# Reading a minibinder's interface, one mutant at a time

The target is a PhoU domain-containing protein from Gemmatimonadota.

Target sequence: MILHCNYEEMQALRSGARAVLGVEDAPSCGVVAPPRARARVQDLLSTLEGDLSLSTLAEQEACEEAIRTILACALAEMDAAVLALHPAAEKAVAAYFDYAHVRAVLGRLEEMGSHMRALIEVVTGGPADEQSALTFAFPD

Starting binder: MTEAELAQIRADARRAVELISSDDEADREAGMRFRLDIFADFMDRHPGLVFDYLRAFLLAFEEALRAHDEANR

Every structure and binding change described here comes from a computational model, with nothing measured in the laboratory.

## 1. Phe51Ser

Q: How would you characterise the effect of Phe51Ser on binding?

A: Very unfavourable: predicted binding suffers greatly. Phe51, on binder helix 3, nestles among the target's Val82, Ala92, Val93 and Tyr96. Small, polar serine probably cannot cover this hydrophobic patch, and the mutant has no reliable placement. The starting design remains the running best.

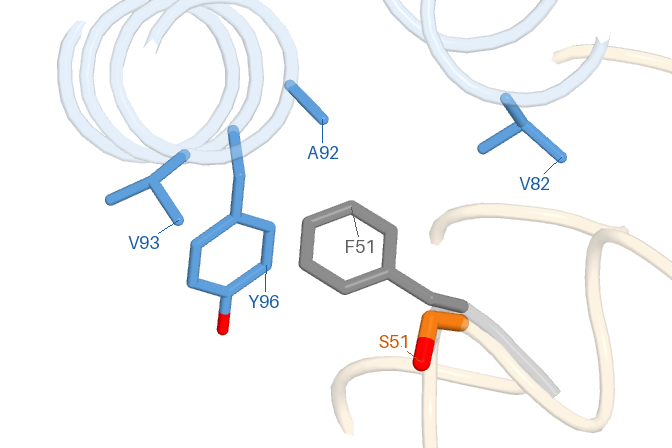
Phe51Ser overlaid on the earlier pose, with the old side chain gray, the new one orange, and target Val82, Ala92, Val93 and Tyr96 blue. In every panel, a dashed line is a polar contact in that particular model; some don't hold up in repeat predictions, and the text doesn't count them.

## 2. Leu54Val

Q: Suppose Leu54Val is present. Does this make a poorer binder?

A: Yes, a far poorer one in the model, with no dependable bound position. Leu54 on binder helix 3 rests against target Met78 and Val82. Valine is also hydrophobic, but shorter and less comfortable in helices, so shape may matter here.

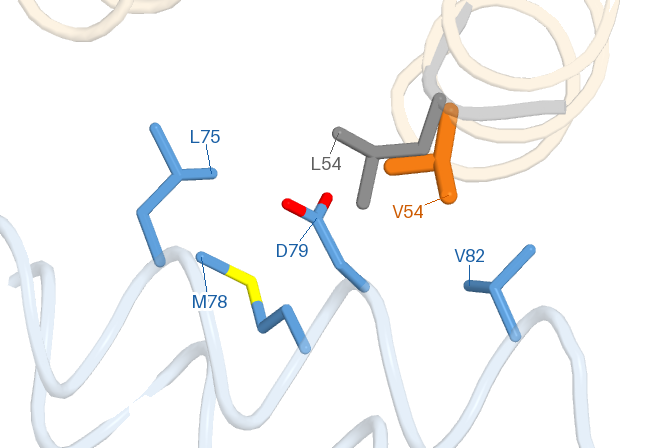
Leu54Val overlaid on the earlier pose, beside target Leu75, Met78, Asp79 and Val82.

## 3. Ala16Tyr

Q: Any binding penalty from Ala16Tyr?

A: None; it's a predicted bonus, and this mutant becomes the running best. Neither residue at this site on binder helix 1 keeps a steady hold on the target. Binder Leu58 gains contact with target Val82, but the contacts offer no direct explanation.

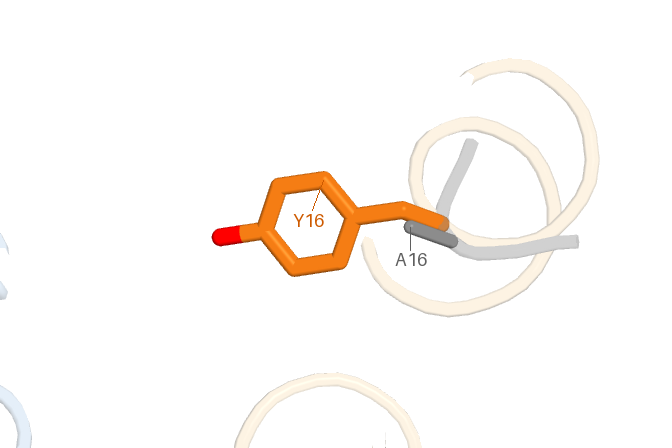
Ala16Tyr, with no target residue close enough to draw.

## 4. Met32Glu

Q: What is the effect of Met32Glu on binding?

A: Unfavourable: modelled binding suffers. Met32 on binder helix 2 lies against target Ala72, whereas glutamate finds no lasting partner. A charged group is probably a poor match for alanine's methyl. Binder Phe51 picks up target Pro87, but the mutation is dropped.

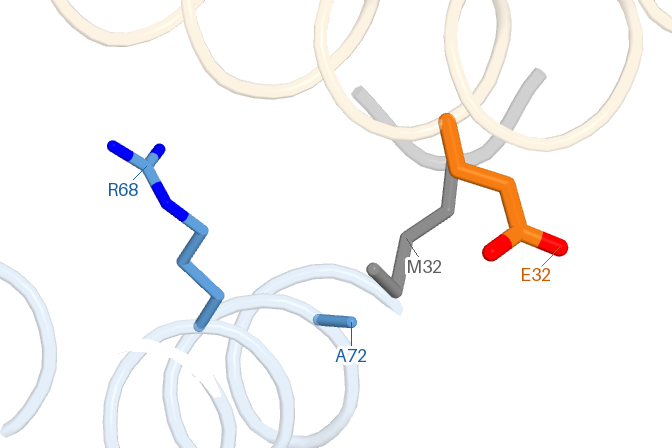
Met32Glu near target Arg68 and Ala72.

## 5. Leu36Ala/Phe39Tyr

Q: Would Leu36Ala/Phe39Tyr make this a poorer binder?

A: Yes, much poorer by prediction, and its placement becomes uncertain. On binder helix 2, Leu36 meets target Leu71, Ala72 and Leu75, while Phe39 meets target Leu75, Met78 and Tyr99. One mutation removes hydrophobic bulk and the other adds a hydroxyl; this pair cannot separate their effects.

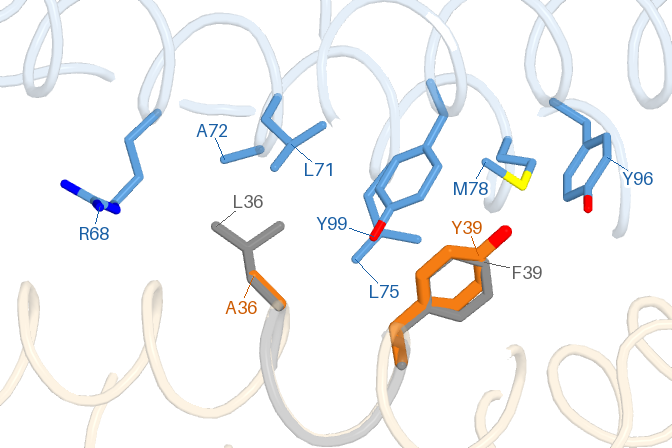
Leu36Ala/Phe39Tyr overlaid on the earlier pose, with target Leu71, Ala72, Leu75, Met78 and Tyr99.

## 6. Arg33Tyr/Ala40Ile

Q: Is there a binding penalty for Arg33Tyr/Ala40Ile?

A: No, the model gives a bonus, and both helix 2 mutations join Ala16Tyr in the running best. Binder Arg33 puts its positive charge beside target Arg68; neutral tyrosine only grazes that region. Binder Ala40 scarcely reaches target Tyr99 and Arg103, whereas isoleucine settles against Arg103.

Elsewhere, binder Asp37 gains a salt bridge to target Arg68, and binder Glu29 and Met32 reach target Pro34 and Val31, respectively. Binder Met43 and Phe51 lose target Tyr99 and Tyr96, respectively. Less repulsion and fuller packing are both plausible reasons, and neither mutation can take sole credit.

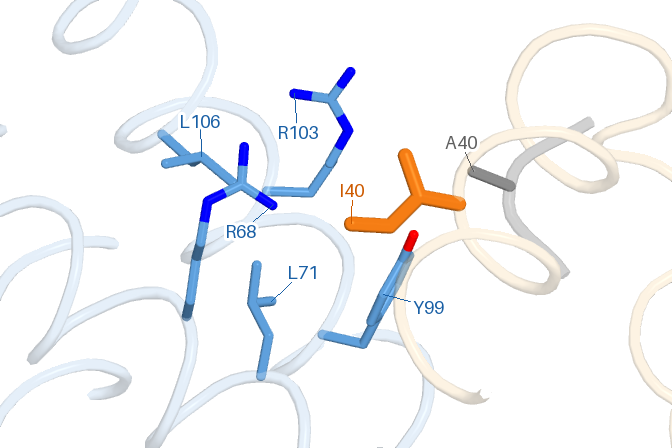
Ala40Ile among target Arg68, Leu71, Tyr99, Arg103 and Leu106.

## 7. Phe51Gln

Q: How does Phe51Gln affect binding?

A: Unfavourably: computed binding weakens. In the running best, Phe51 sits against target Val82 and Ala92, and glutamine holds neither steadily. Its polar amide seems ill suited to these nonpolar side chains, so phenylalanine stays.

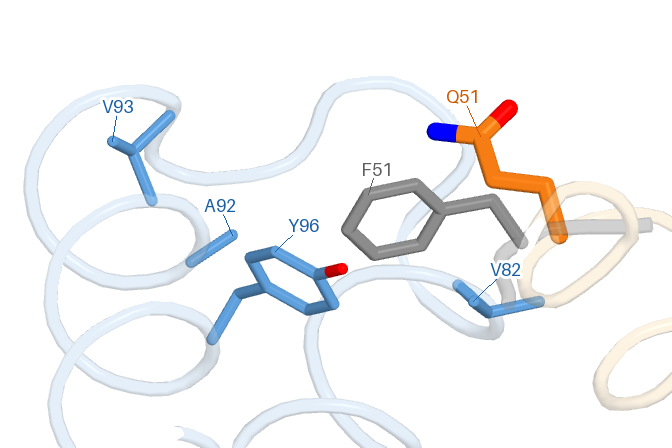
Phe51Gln with target Val82, Ala92, Val93 and Tyr96.

## 8. Ile40Glu/Leu54Phe

Q: Suppose the binder carries Ile40Glu/Leu54Phe. Is it poorer for that?

A: Yes, it is predicted to be far poorer. Binder Glu40 forms a salt bridge with target Arg103 and a hydrogen bond with Tyr99, but binder Asp44 loses its own bridge to that arginine. Binder Phe54 keeps target Met78 and trades Val82 for Leu75.

Despite some gains elsewhere, binder Phe39 loses target Met78 and binder Phe51 loses target Val82. The new contacts may come at the expense of more useful ones. Neither mutation is kept.

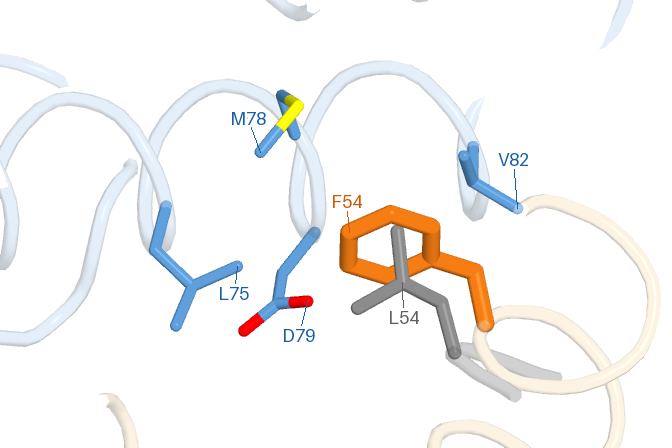
Leu54Phe beside target Leu75, Met78, Asp79 and Val82.

## 9. Asp37Trp/Leu54Tyr

Q: Any cost to binding from Asp37Trp/Leu54Tyr?

A: Yes, a large predicted cost, with no trustworthy bound arrangement. Tryptophan cannot reproduce binder Asp37's salt bridge to target Arg68. Tyrosine brings a bulky, polar-tipped ring where binder Leu54 fits against target Met78 and Val82. Either change could be responsible.

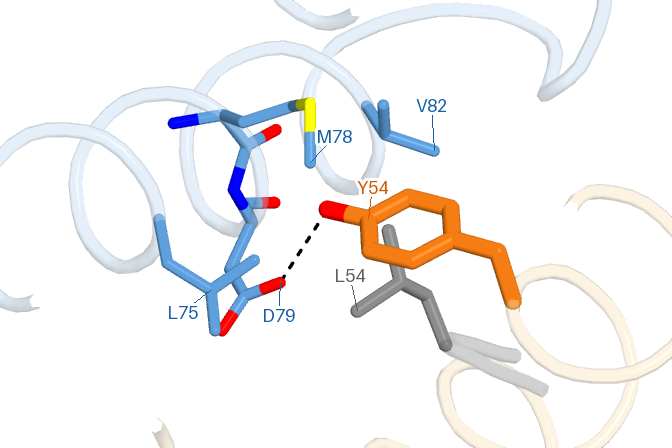
Leu54Tyr beside target Leu75, Met78, Asp79 and Val82.

## 10. Phe39Arg/Arg55Trp

Q: How would you describe the effect of Phe39Arg/Arg55Trp?

A: Strongly unfavourable: expected binding falls sharply, and the model cannot place the binder securely. Arginine introduces charge where binder Phe39 faces target Leu75, Met78 and Tyr99. Arg55, on binder helix 3, only brushes target Val82. That makes position 39 the likelier cause, although the pair does not establish it.

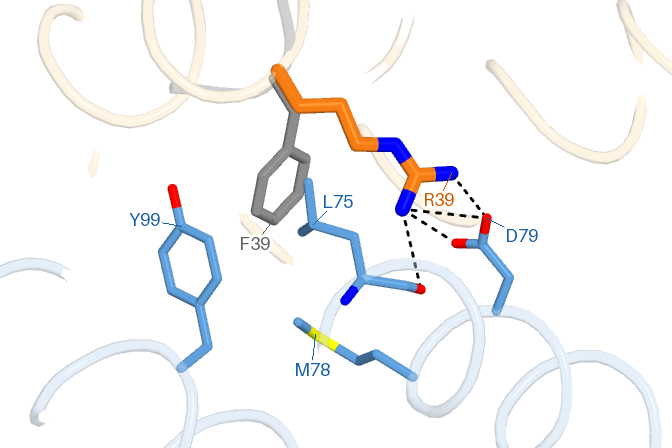
Phe39Arg with target Leu75, Met78, Asp79 and Tyr99.

## 11. Leu36Asn

Q: With Leu36Asn, do we have a poorer binder?

A: Yes, a much poorer one, the model says. Binder Leu36 now leans on target Arg68, Leu71 and Ala72. Asparagine is roughly similar in size but polar, and leaves the binding position unresolved. The site appears to need leucine's nonpolar surface.

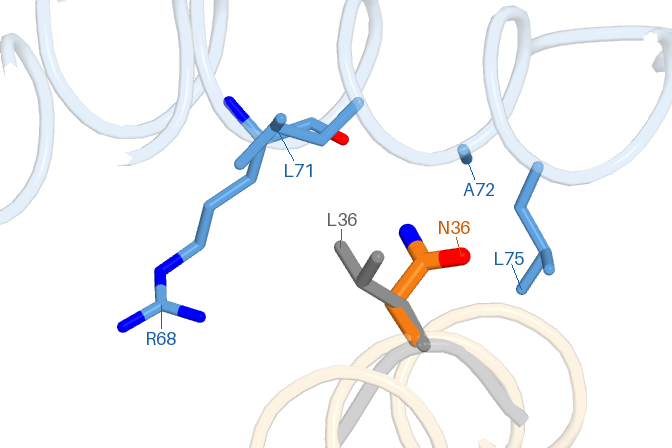
Leu36Asn overlaid on the earlier pose, with target Arg68, Leu71, Ala72 and Leu75.

## 12. Phe39Pro

Q: Does Phe39Pro carry a binding penalty?

A: Yes, a heavy one by prediction, and no convincing complex emerges. The binder gives up the ring that meets target Leu75, Met78 and Tyr99. Proline also lacks the backbone hydrogen needed for helical bonding, so it may distort binder helix 2.

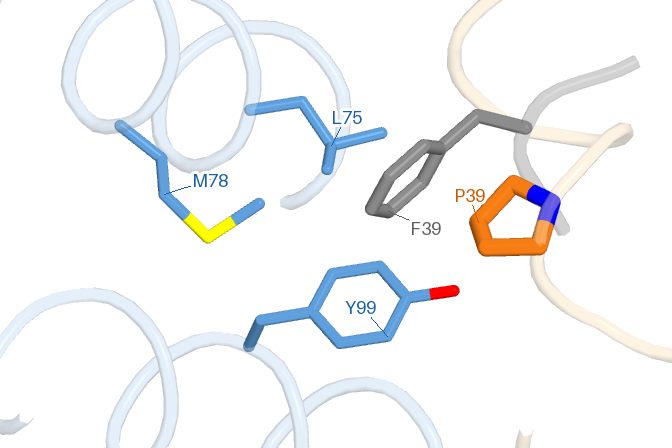
Phe39Pro facing target Leu75, Met78 and Tyr99.

## 13. Phe39Tyr

Q: What effect does Phe39Tyr have on its own?

A: A very unfavourable one: modelled binding suffers badly. The ring still meets target Leu75, Met78 and Tyr99, and the binder gains contacts elsewhere, including a salt bridge from its Glu29 to target Arg36. However, binder Leu54 loses target Met78. The added hydroxyl may crowd the site, though the contacts hardly explain so large a drop.

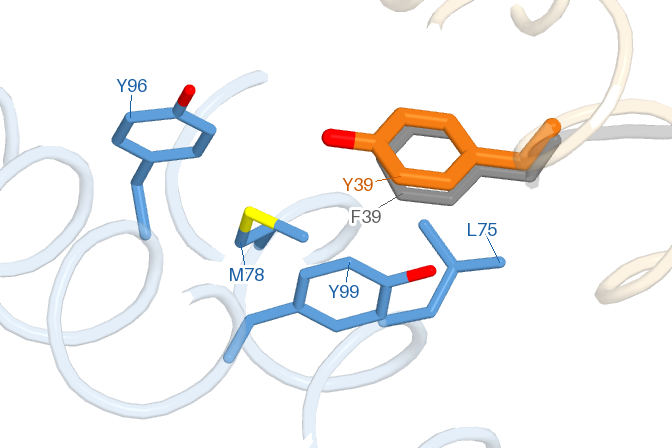
Phe39Tyr with target Leu75, Met78, Tyr96 and Tyr99.

## 14. Leu36Met

Q: Suppose Leu36Met is introduced. Would the binder be poorer?

A: Yes, far poorer as computed, with no settled position on the target. Methionine preserves hydrophobicity but is longer, unbranched and more flexible. Taken with Leu36Asn, this suggests that the surface at target Arg68, Leu71 and Ala72 favors leucine's shape as well as its chemistry.

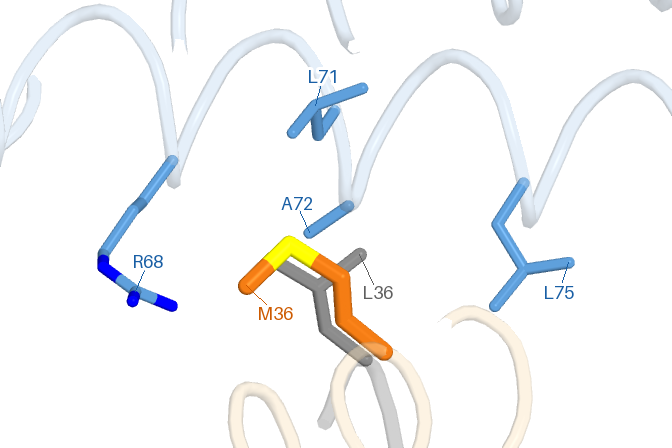
Leu36Met with target Arg68, Leu71, Ala72 and Leu75.

## 15. Phe39Ser

Q: Any binding penalty from Phe39Ser?

A: None; the prediction is a bonus, and Phe39Ser joins the running best. Serine keeps contact with target Leu75 while giving up Met78 and Tyr99. Meanwhile, binder Ile40 reaches target Leu71, binder Met43 regains target Tyr99, and binder Phe51 regains target Tyr96.

A small residue that leaves the backbone hydrogen bonding intact, as proline cannot, may let other side chains seat better. A ring with several partners is therefore not necessarily the best occupant of its site.

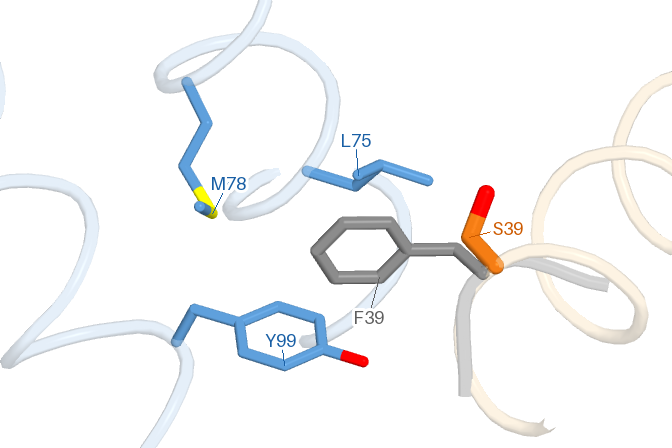
Phe39Ser facing target Leu75, Met78 and Tyr99.

## 16. Ser39Leu/Asp44Lys

Q: How would you characterise the effect of Ser39Leu/Asp44Lys?

A: Highly unfavourable: predicted binding drops steeply, and the bound geometry is uncertain. Leucine restores bulk where binder Ser39 meets target Leu75. Further along binder helix 2, lysine reverses the charge that pairs Asp44 with target Arg103. Crowding, repulsion or both could be at work.

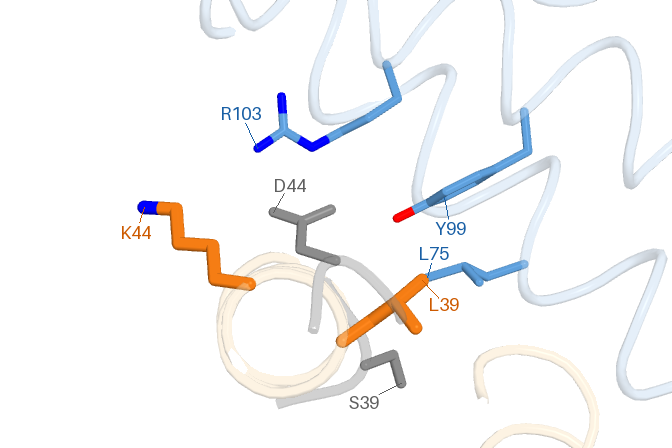
Ser39Leu/Asp44Lys with target Leu75, Tyr99 and Arg103.

## 17. Arg35Ile/Pro47Met

Q: Would Arg35Ile/Pro47Met leave us with a poorer binder?

A: Yes, a far poorer one in the model, which finds no reliable fit. Arg35 on binder helix 2 lies along target Leu75 and forms a salt bridge with Asp79, which isoleucine cannot make. Binder Pro47 only skims target Tyr96, but its rigidity may help shape the loop it occupies. The two effects remain entangled.

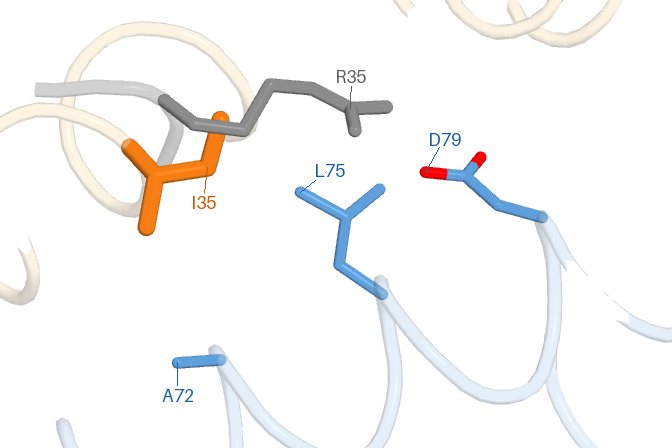
Arg35Ile near target Ala72, Leu75 and Asp79.

## 18. Met32Trp

Q: Is binding penalised by Met32Trp?

A: Yes, there is a predicted penalty. Binder Met32 contacts target Val31 and Ala72; tryptophan keeps both and adds target Ala33, Pro34 and Thr69. Binder Arg55 also settles against target Val82. These gains do not explain the result, though the rigid ring may fit less comfortably than methionine.

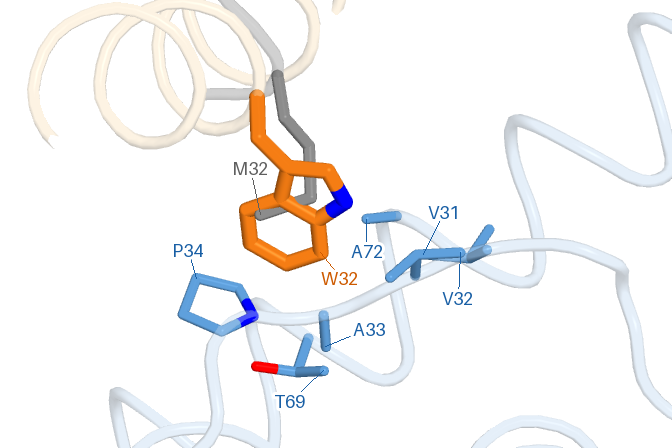
Met32Trp among target Val31, Ala33, Pro34, Thr69 and Ala72.

## 19. Phe51Gln/Arg55Lys

Q: What is the effect of Phe51Gln/Arg55Lys on binding?

A: Unfavourable: computed binding suffers. Binder Phe51 now engages target Met78, Val82, Ala92 and Tyr96, whereas glutamine merely grazes Pro87 and Tyr96. Binder Val50 also loses target Tyr96. Lysine, like the arginine it replaces, only brushes target Val82. Since Phe51Gln alone fares worse in mutant 7, losing the ring is the likelier cause.

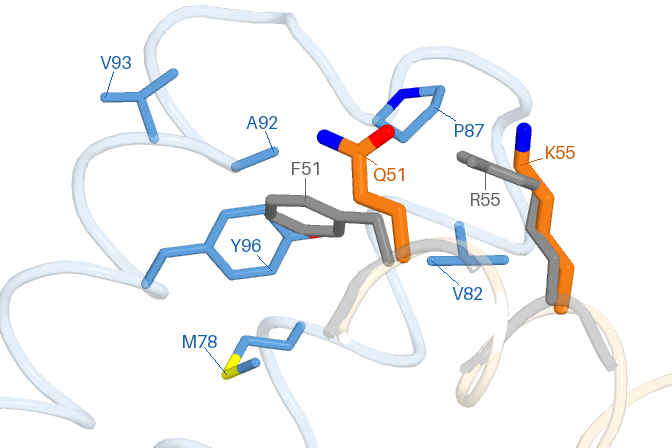
Phe51Gln/Arg55Lys with target Met78, Val82, Pro87, Ala92 and Tyr96.

## What this target wants from a binder

The overall best is mutant 15, which carries Ala16Tyr/Arg33Tyr/Phe39Ser/Ala40Ile and is predicted to bind far better than the starting design.

Final binder: MTEAELAQIRADARRYVELISSDDEADREAGMYFRLDISIDFMDRHPGLVFDYLRAFLLAFEEALRAHDEANR

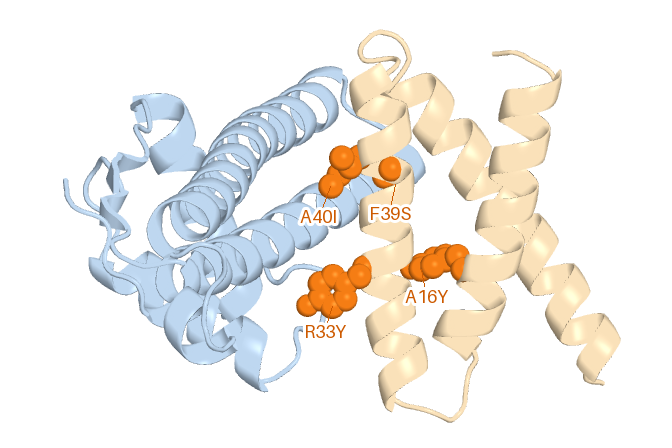
The final complex, with the target pale blue, the binder pale orange, and side chains that differ from the start as orange spheres.

The predictions favor a closely fitted hydrophobic face on binder helices 2 and 3. They prefer leucine at binder position 36 against target Leu71 and Ala72, leucine at 54 against target Met78 and Val82, and phenylalanine at 51 in the patch around target Val82, Ala92 and Tyr96. Binder Met32, Ile40, Met43, Val50 and Leu58 extend this face. At binder position 39, small serine does best among the residues tried.

Around that face, the favored design pairs opposite charges: binder Arg35 with target Asp79, binder Asp37 with target Arg68, and binder Asp44 with target Arg103. None of these bridges is tested alone. Neutral Tyr33 on the binder is favored together with Ile40, and its Tyr16 helps without steady target contact.

The predictions argue against polar replacements at binder positions 32, 36 and 51, against tyrosine or proline at 39, and possibly against placing positive charge beside the target's arginines. They also warn against assuming that a swap is safe because it looks conservative, like Leu36Met or Leu54Val, or useful because it adds contacts, like Met32Trp.